# Substitutions in a nanobody against a DUF4280 domain-containing protein

Target, a DUF4280 domain-containing protein from Actinomycetes: MATVLTTGSQLQCAHGGSVTLTGGRSALKVDGKPVIARADVMGATISGCSTPTSSPPAPVTKPCLAVTSLIAGESTNLSAGGMKVLTTDARGLTDGIAPDGPGQWSSKSAGHSKLSAS

Starting nanobody, numbered sequentially along the chain: EVQLQESGGGLVQAGGSLRLSCAASGSISYIIQMGWYRQAPGKQREVVAVINSYGGPFYVDSVKGRFTISRDNAKNTVYLQMNSLKPEDTAVYYCNVITLRPKGPQEWGKGTLVTVSS

In silico complex, binder last:
Amino acid sequence: MATVLTTGSQLQCAHGGSVTLTGGRSALKVDGKPVIARADVMGATISGCSTPTSSPPAPVTKPCLAVTSLIAGESTNLSAGGMKVLTTDARGLTDGIAPDGPGQWSSKSAGHSKLSAS
Amino acid sequence: EVQLQESGGGLVQAGGSLRLSCAASGSISYIIQMGWYRQAPGKQREVVAVINSYGGPFYVDSVKGRFTISRDNAKNTVYLQMNSLKPEDTAVYYCNVITLRPKGPQEWGKGTLVTVSS
Repeated sequence: MATVLTTGSQLQCAHGGSVTLTGGRSALKVDGKPVIARADVMGATISGCSTPTSSPPAPVTKPCLAVTSLIAGESTNLSAGGMKVLTTDARGLTDGIAPDGPGQWSSKSAGHSKLSAS
Repeated sequence: EVQLQESGGGLVQAGGSLRLSCAASGSISYIIQMGWYRQAPGKQREVVAVINSYGGPFYVDSVKGRFTISRDNAKNTVYLQMNSLKPEDTAVYYCNVITLRPKGPQEWGKGTLVTVSS
């Protein structure tokens, strides 16, 4: 069981960037805020990632600018509008590049404690 | 533009192995990460493995220990060695790259089908 994510939840990359949530699944709300699904995070803009931009001849780095994948955190028992709801287990990759590997994002806070799913 | 050509897909018995290749051409100096995604019928495209210009591979948990991603920079080619294949690995496998370009940072291949029979 994990807490359901909404448009009010905080999602971040591993270097402090914030994922911008512009909408959700209005069929289900928590505290007046729509829950979110895969479609709401895929391609979402990231701002504030601290990874610098560097290009050849220096080693290449690039800040996280967008979510590129979801690899966990879709609920198996809760859907809204026919789409699986995301929980605080949600995580995946970004388009960021650092020496320690590809950019990653995860849930930092659901922003509530009222609804859970598995 | 980057053009991606996958090869090495096919039909294999469970427990078998395949090696996928993806050769990149065109504006290849901007490529900073290469990887493999897969899409099974009726499912969303999901990340399998990625590797950046440092090496530094990432694998989704379901393939760790069975799949190995590698990169030949001289040939601008990424490989996916798939061992101990399972029927659930059946999917179209897509090559993917991330570039330094500000817009449209991802480029995709046309895909190569892998079918694992029991």

All structures and outcomes below were computed, and none was measured in an experiment.

## S53I

The S53I mutant, altered in CDR2, came out ahead in the prediction. Serine had made no lasting contact with the target, whereas isoleucine rested against target V60, although binder Y54 lost its contact with target P59. Pairing branched, nonpolar side chains probably helped by shielding both from water. This mutant became the working design.

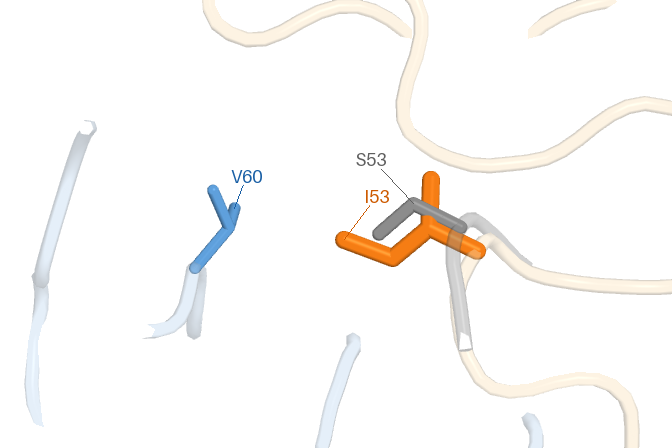
S53I is shown near target V60, with the old side chain in gray, the new one in orange and the target in blue. These views use one predicted model apiece and draw its polar contacts as dashes; the text goes by what most predictions agree on, which may be fewer bonds.

## G56S

G56S, also in CDR2, left predicted binding about the same. Glycine had only grazed target P102, and serine formed a hydrogen bond to the backbone of target P99. Binder N52 meanwhile lost its contact with target I97, which may have offset the gain. The substitution was not kept.

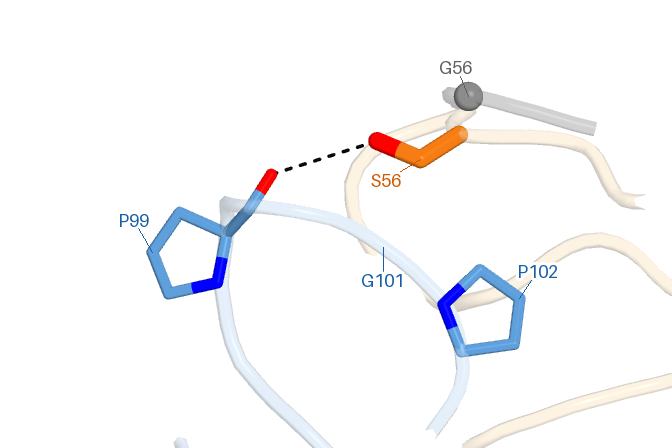
G56S is shown with target P99, G101 and P102.

## Y54R and F58L

Combining Y54R and F58L in CDR2 gave a far poorer predicted binder. Y54 had hydrogen-bonded to the backbone of target V60 and lain against A98 and P99, while binder F58 had covered target I71 and L93. The mutant could not be placed reliably on the target, so its contacts were unknown and neither substitution could be singled out. Both were discarded.

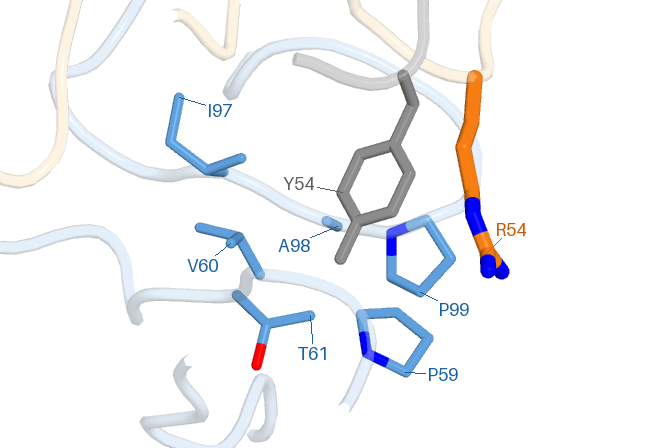
Y54R is shown with target P59, V60, A98 and P99.

## I32M

With I32M in CDR1, the nanobody was a better predicted binder. Isoleucine had contacted target K62 and I97; methionine kept I97 and exchanged K62 for V60. Its flexible, unbranched chain may have fitted these nonpolar residues more comfortably. The gain came even though binder Q33 and N52 lost contact with target I97, and binder I53 with target V60. I32M joined S53I in the working design.

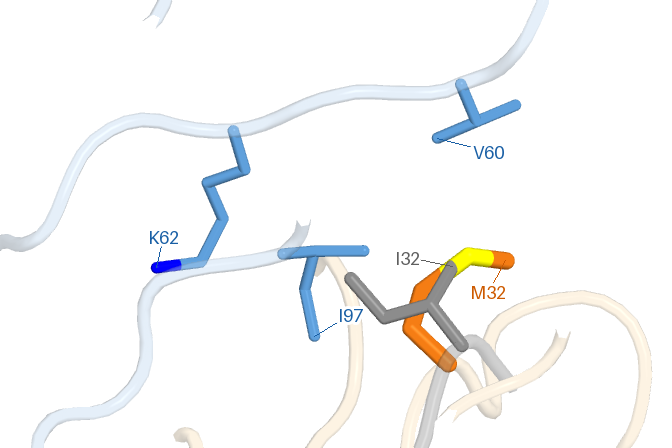
I32M is shown with target V60, K62 and I97.

## Y54F and I98V

The mutant pairing Y54F in CDR2 with I98V in CDR3 fell behind in the prediction. Phenylalanine, which lacks tyrosine's hydroxyl, lost the hydrogen bond to the target V60 backbone but touched more of that loop, including T61 and I97. The shorter valine only brushed target D95 and I97, where isoleucine had sat against D95. Either substitution could have been responsible, and neither was kept.

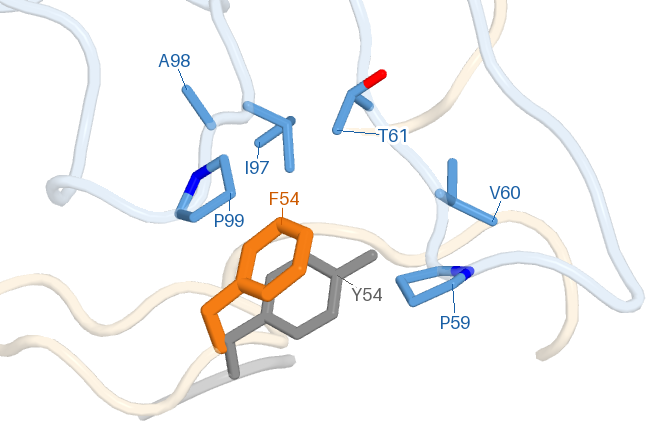
Y54F is shown with target P59 to T61 and I97 to P99.

## V50F

V50F in CDR2 came out far behind in the prediction. Valine had touched both target L93 and P102, but phenylalanine held only L93. Nearby, binder V47 shifted from target S69 to I71, and binder N52 picked up target G101. These shifts suggested that the ring was too bulky for the space valine had filled, and V50 stayed.

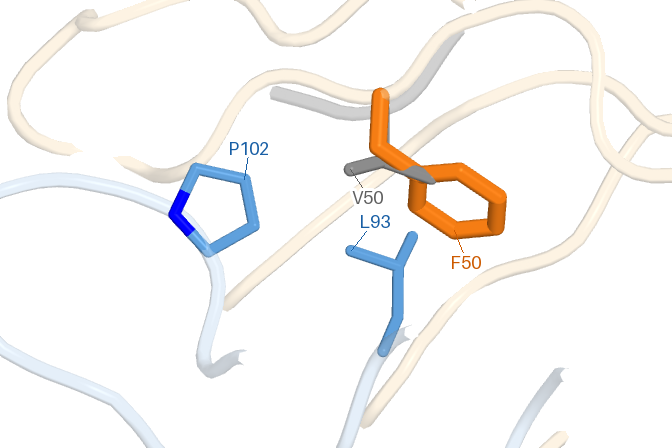
V50F is shown with target L93 and P102.

## Y54R

On its own, Y54R was predicted to bind about as well as the working design. Arginine gave up tyrosine's packing and hydrogen bond and merely skimmed target P56 and V60, while binder L100 lost target V60. In possible compensation, binder Q33 and N52 regained target I97, and N52 also reached target G101. Y54R was not adopted, but the result suggested that the earlier Y54R and F58L mutant had suffered from F58L or from the combination.

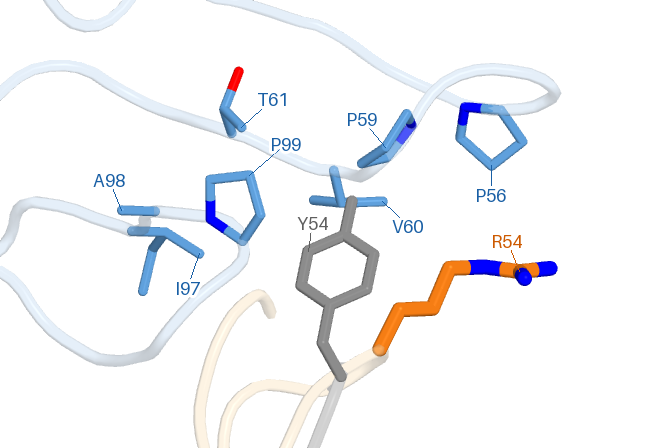
Y54R is shown with target P56, P59, V60, A98 and P99.

## P57T and G104T

Together, P57T in CDR2 and G104T in CDR3 made a better predicted binder. Neither original residue had engaged the target consistently. T57 made only a glancing contact with target P102 and T104 made none that persisted, although binder I53 now leaned on target I97. Replacing proline or glycine changes a loop's flexibility, so the benefit may have been indirect, but the contacts did not reveal which substitution mattered. Both entered the working design.

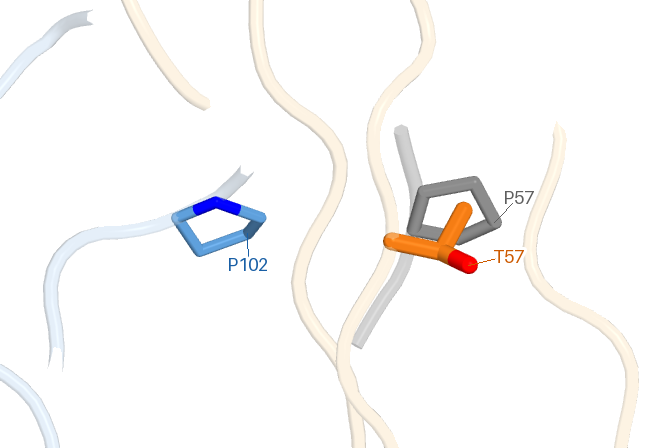
P57T is shown with target P102.

## N52W

The CDR2 mutant N52W was a much poorer predicted binder. Like asparagine, tryptophan hydrogen-bonded to the backbone of target A98, and it added packing against I97, A98, G101 and P102. However, binder V50 and F58 both lost target P102, and binder I53 lost target I97. The large ring seemed to gain its contacts at its neighbours' expense, and it was dropped.

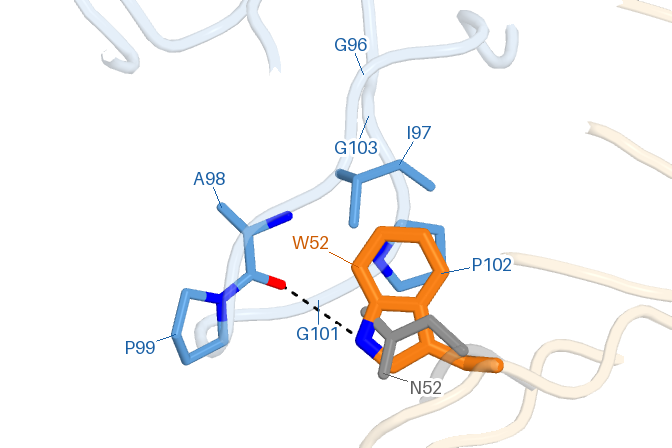
N52W is shown with target residues G96 to G103.

## L100I

L100I in CDR3 made no appreciable difference to the prediction. Leucine and isoleucine both lay against target K62, probably because either can offer a similar nonpolar surface to lysine's hydrocarbon stem. The working design kept L100.

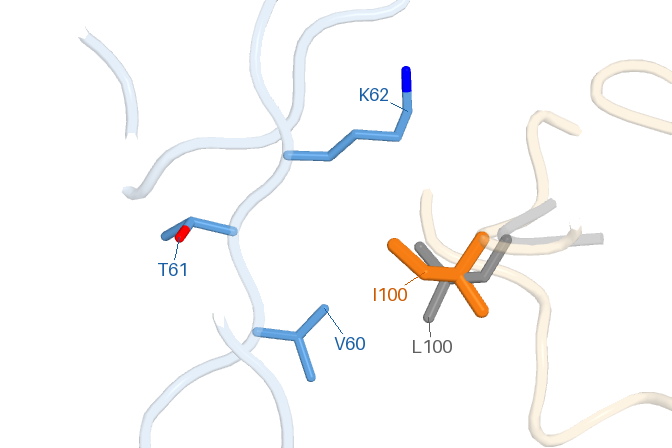
L100I is shown with target V60, T61 and K62.

## M32F and N52H

Introducing M32F in CDR1 with N52H in CDR2 put the mutant far behind in the prediction. Phenylalanine preserved methionine's contacts with target V60 and I97, and histidine kept the hydrogen bond to the target A98 backbone while adding G101. Binder I53 lost target I97, but that hardly explained so large a drop. Either ring might have crowded the target loop, and neither was carried forward.

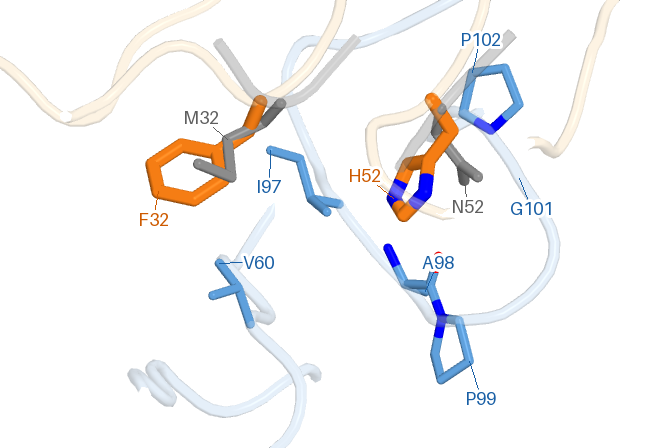
N52H and M32F are shown with target V60, I97, A98 and G101.

## T57F

The T57F mutant in CDR2 finished level with the working design in the prediction. Despite its size, phenylalanine touched target P102 as lightly as threonine had, and neighbouring binder F58 lost its own contact there. The extra nonpolar surface apparently found little to cover, and T57 remained.

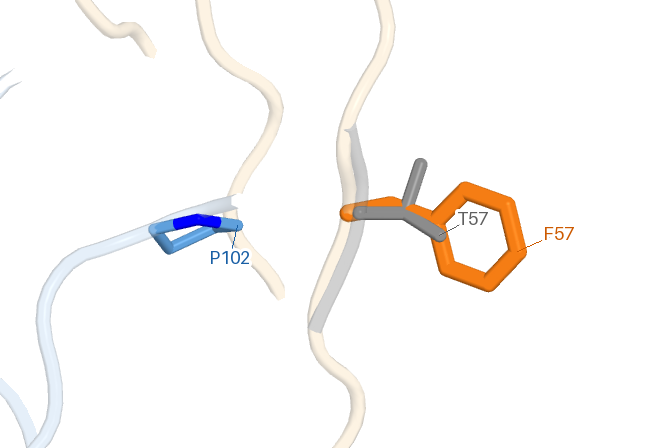
T57F is shown with target P102.

## F58W

F58W in CDR2 yielded a poorer predicted binder. Phenylalanine had spanned target I71, L93, P102 and Q104, a largely nonpolar patch formed mostly by strands. Tryptophan lost Q104 and gained no new partner, which suggested that the smaller ring matched this surface better. F58 was retained.

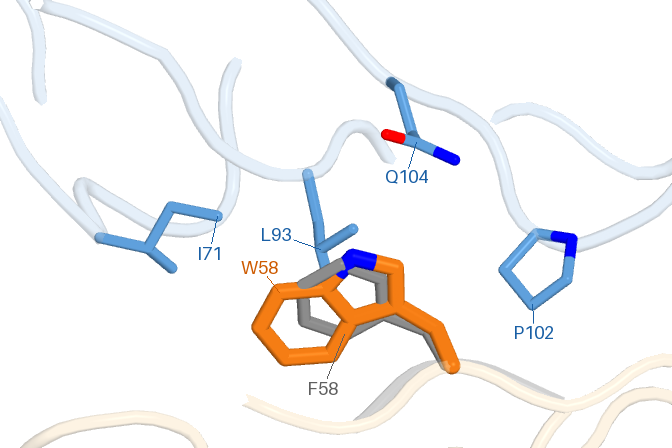
F58W is shown with target I71, L93, P102 and Q104.

## V50S and L100F

The prediction placed the mutant with V50S in CDR2 and L100F in CDR3 far behind. Serine kept valine's contact with target P102 but lost L93, while phenylalanine added target S55 and V60 to leucine's contact with K62. Binder Q33 and N52 gained target P102 and G101 respectively, and binder I53 lost target I97. A small polar residue beside target L93 was a plausible cause, though neither substitution was tested alone. Both were set aside.

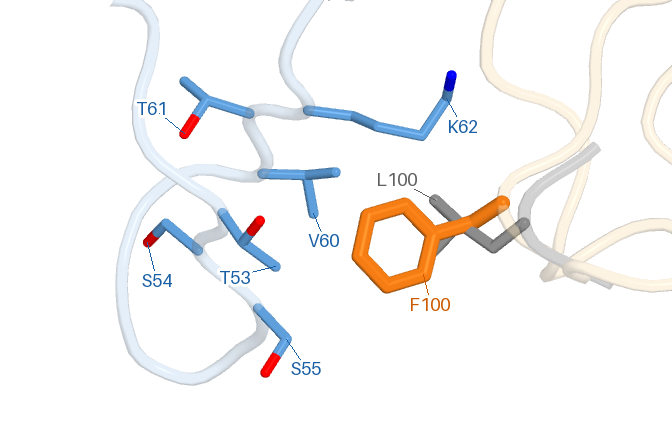
L100F is shown with target S55, V60 and K62.

## Y54W

Predicted binding was essentially unchanged by Y54W in CDR2. Tryptophan reproduced tyrosine's contacts with target P59, A98 and P99, along with the hydrogen bond to the V60 backbone. Both side chains combine an aromatic face with a hydrogen-bond donor, which may explain the matching contacts. The substitution was not adopted.

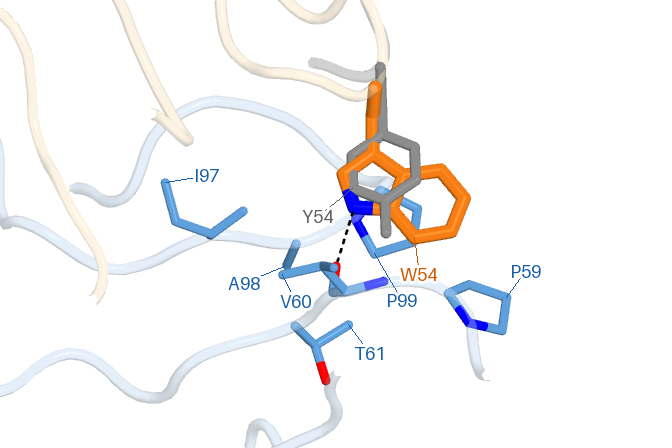
Y54W is shown with target P59, V60, A98 and P99.

## Y54P

Y54P came out neither ahead nor behind in the prediction. Proline lost tyrosine's hydrogen bond and its contact with target P59, but nestled against V60, I97, A98 and P99. Binder N52 gained target I97 and a hydrogen bond to the G101 backbone, and the backbones of binder G56 and target P99 also bonded. Against this, binder V50 lost target L93 and binder I53 lost target I97. The changes appeared to cancel, and Y54 stayed.

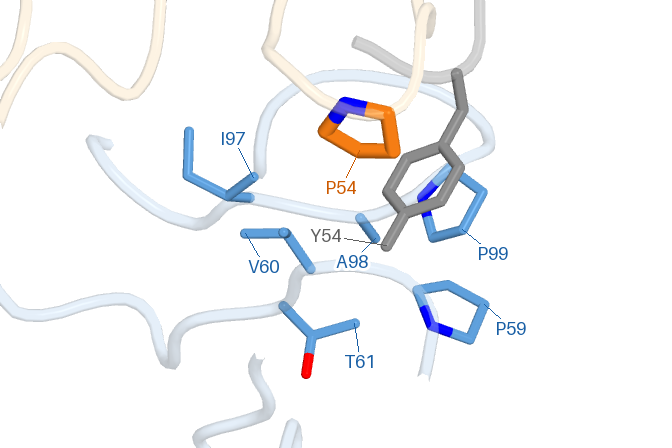
Y54P is shown with target P59, V60, I97, A98 and P99.

## I32M, S53I, P57T and G104T combined

The best design overall carried I32M, S53I, P57T and G104T. It was a far better predicted binder than the starting nanobody, and its interface was modelled with confidence.

Final sequence: EVQLQESGGGLVQAGGSLRLSCAASGSISYIMQMGWYRQAPGKQREVVAVINIYGGTFYVDSVKGRFTISRDNAKNTVYLQMNSLKPEDTAVYYCNVITLRPKTPQEWGKGTLVTVSS

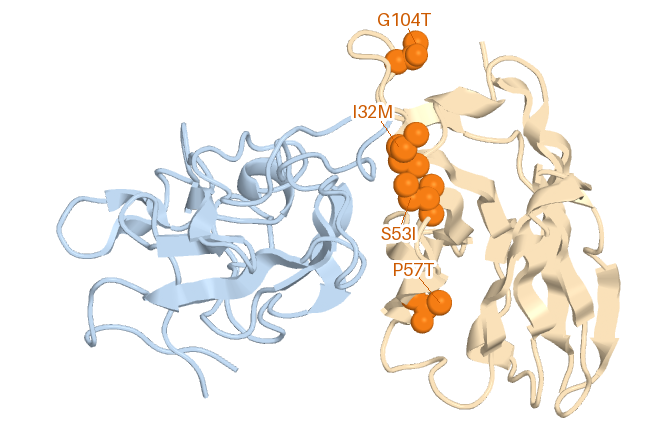
The final complex is shown with the target in pale blue, the binder in pale orange and the substituted side chains as orange spheres.

## What this target wants from a binder

The predictions favored well-fitting nonpolar side chains on two parts of the target. Over target L93 and P102, they preferred a compact valine at binder position 50 and phenylalanine at 58, which also reached target I71 and Q104. At the target loops bearing V60 and I97, they preferred flexible methionine at binder position 32 and isoleucine at 53, with a small asparagine at 52 bonding to the target A98 backbone. Threonines at binder positions 57 and 104 helped as a pair, perhaps through loop shape.

Binder Y54 made extensive contacts, yet arginine, tryptophan and proline served about equally well, and either leucine or isoleucine at binder position 100 suited target K62. Binder I98 lay against target D95. In the framework, Q44 met target R38, V47 met target S69 and L93, and D61 formed a salt bridge with target R91, though these framework positions were never varied.

The predictions argued chiefly against extra bulk at binder positions 50, 52 and 58, even when it added contacts. Smaller residues at 50, 58 and 98, and phenylalanine at 32, also warranted caution, but each fell behind only in a mutant carrying a second substitution.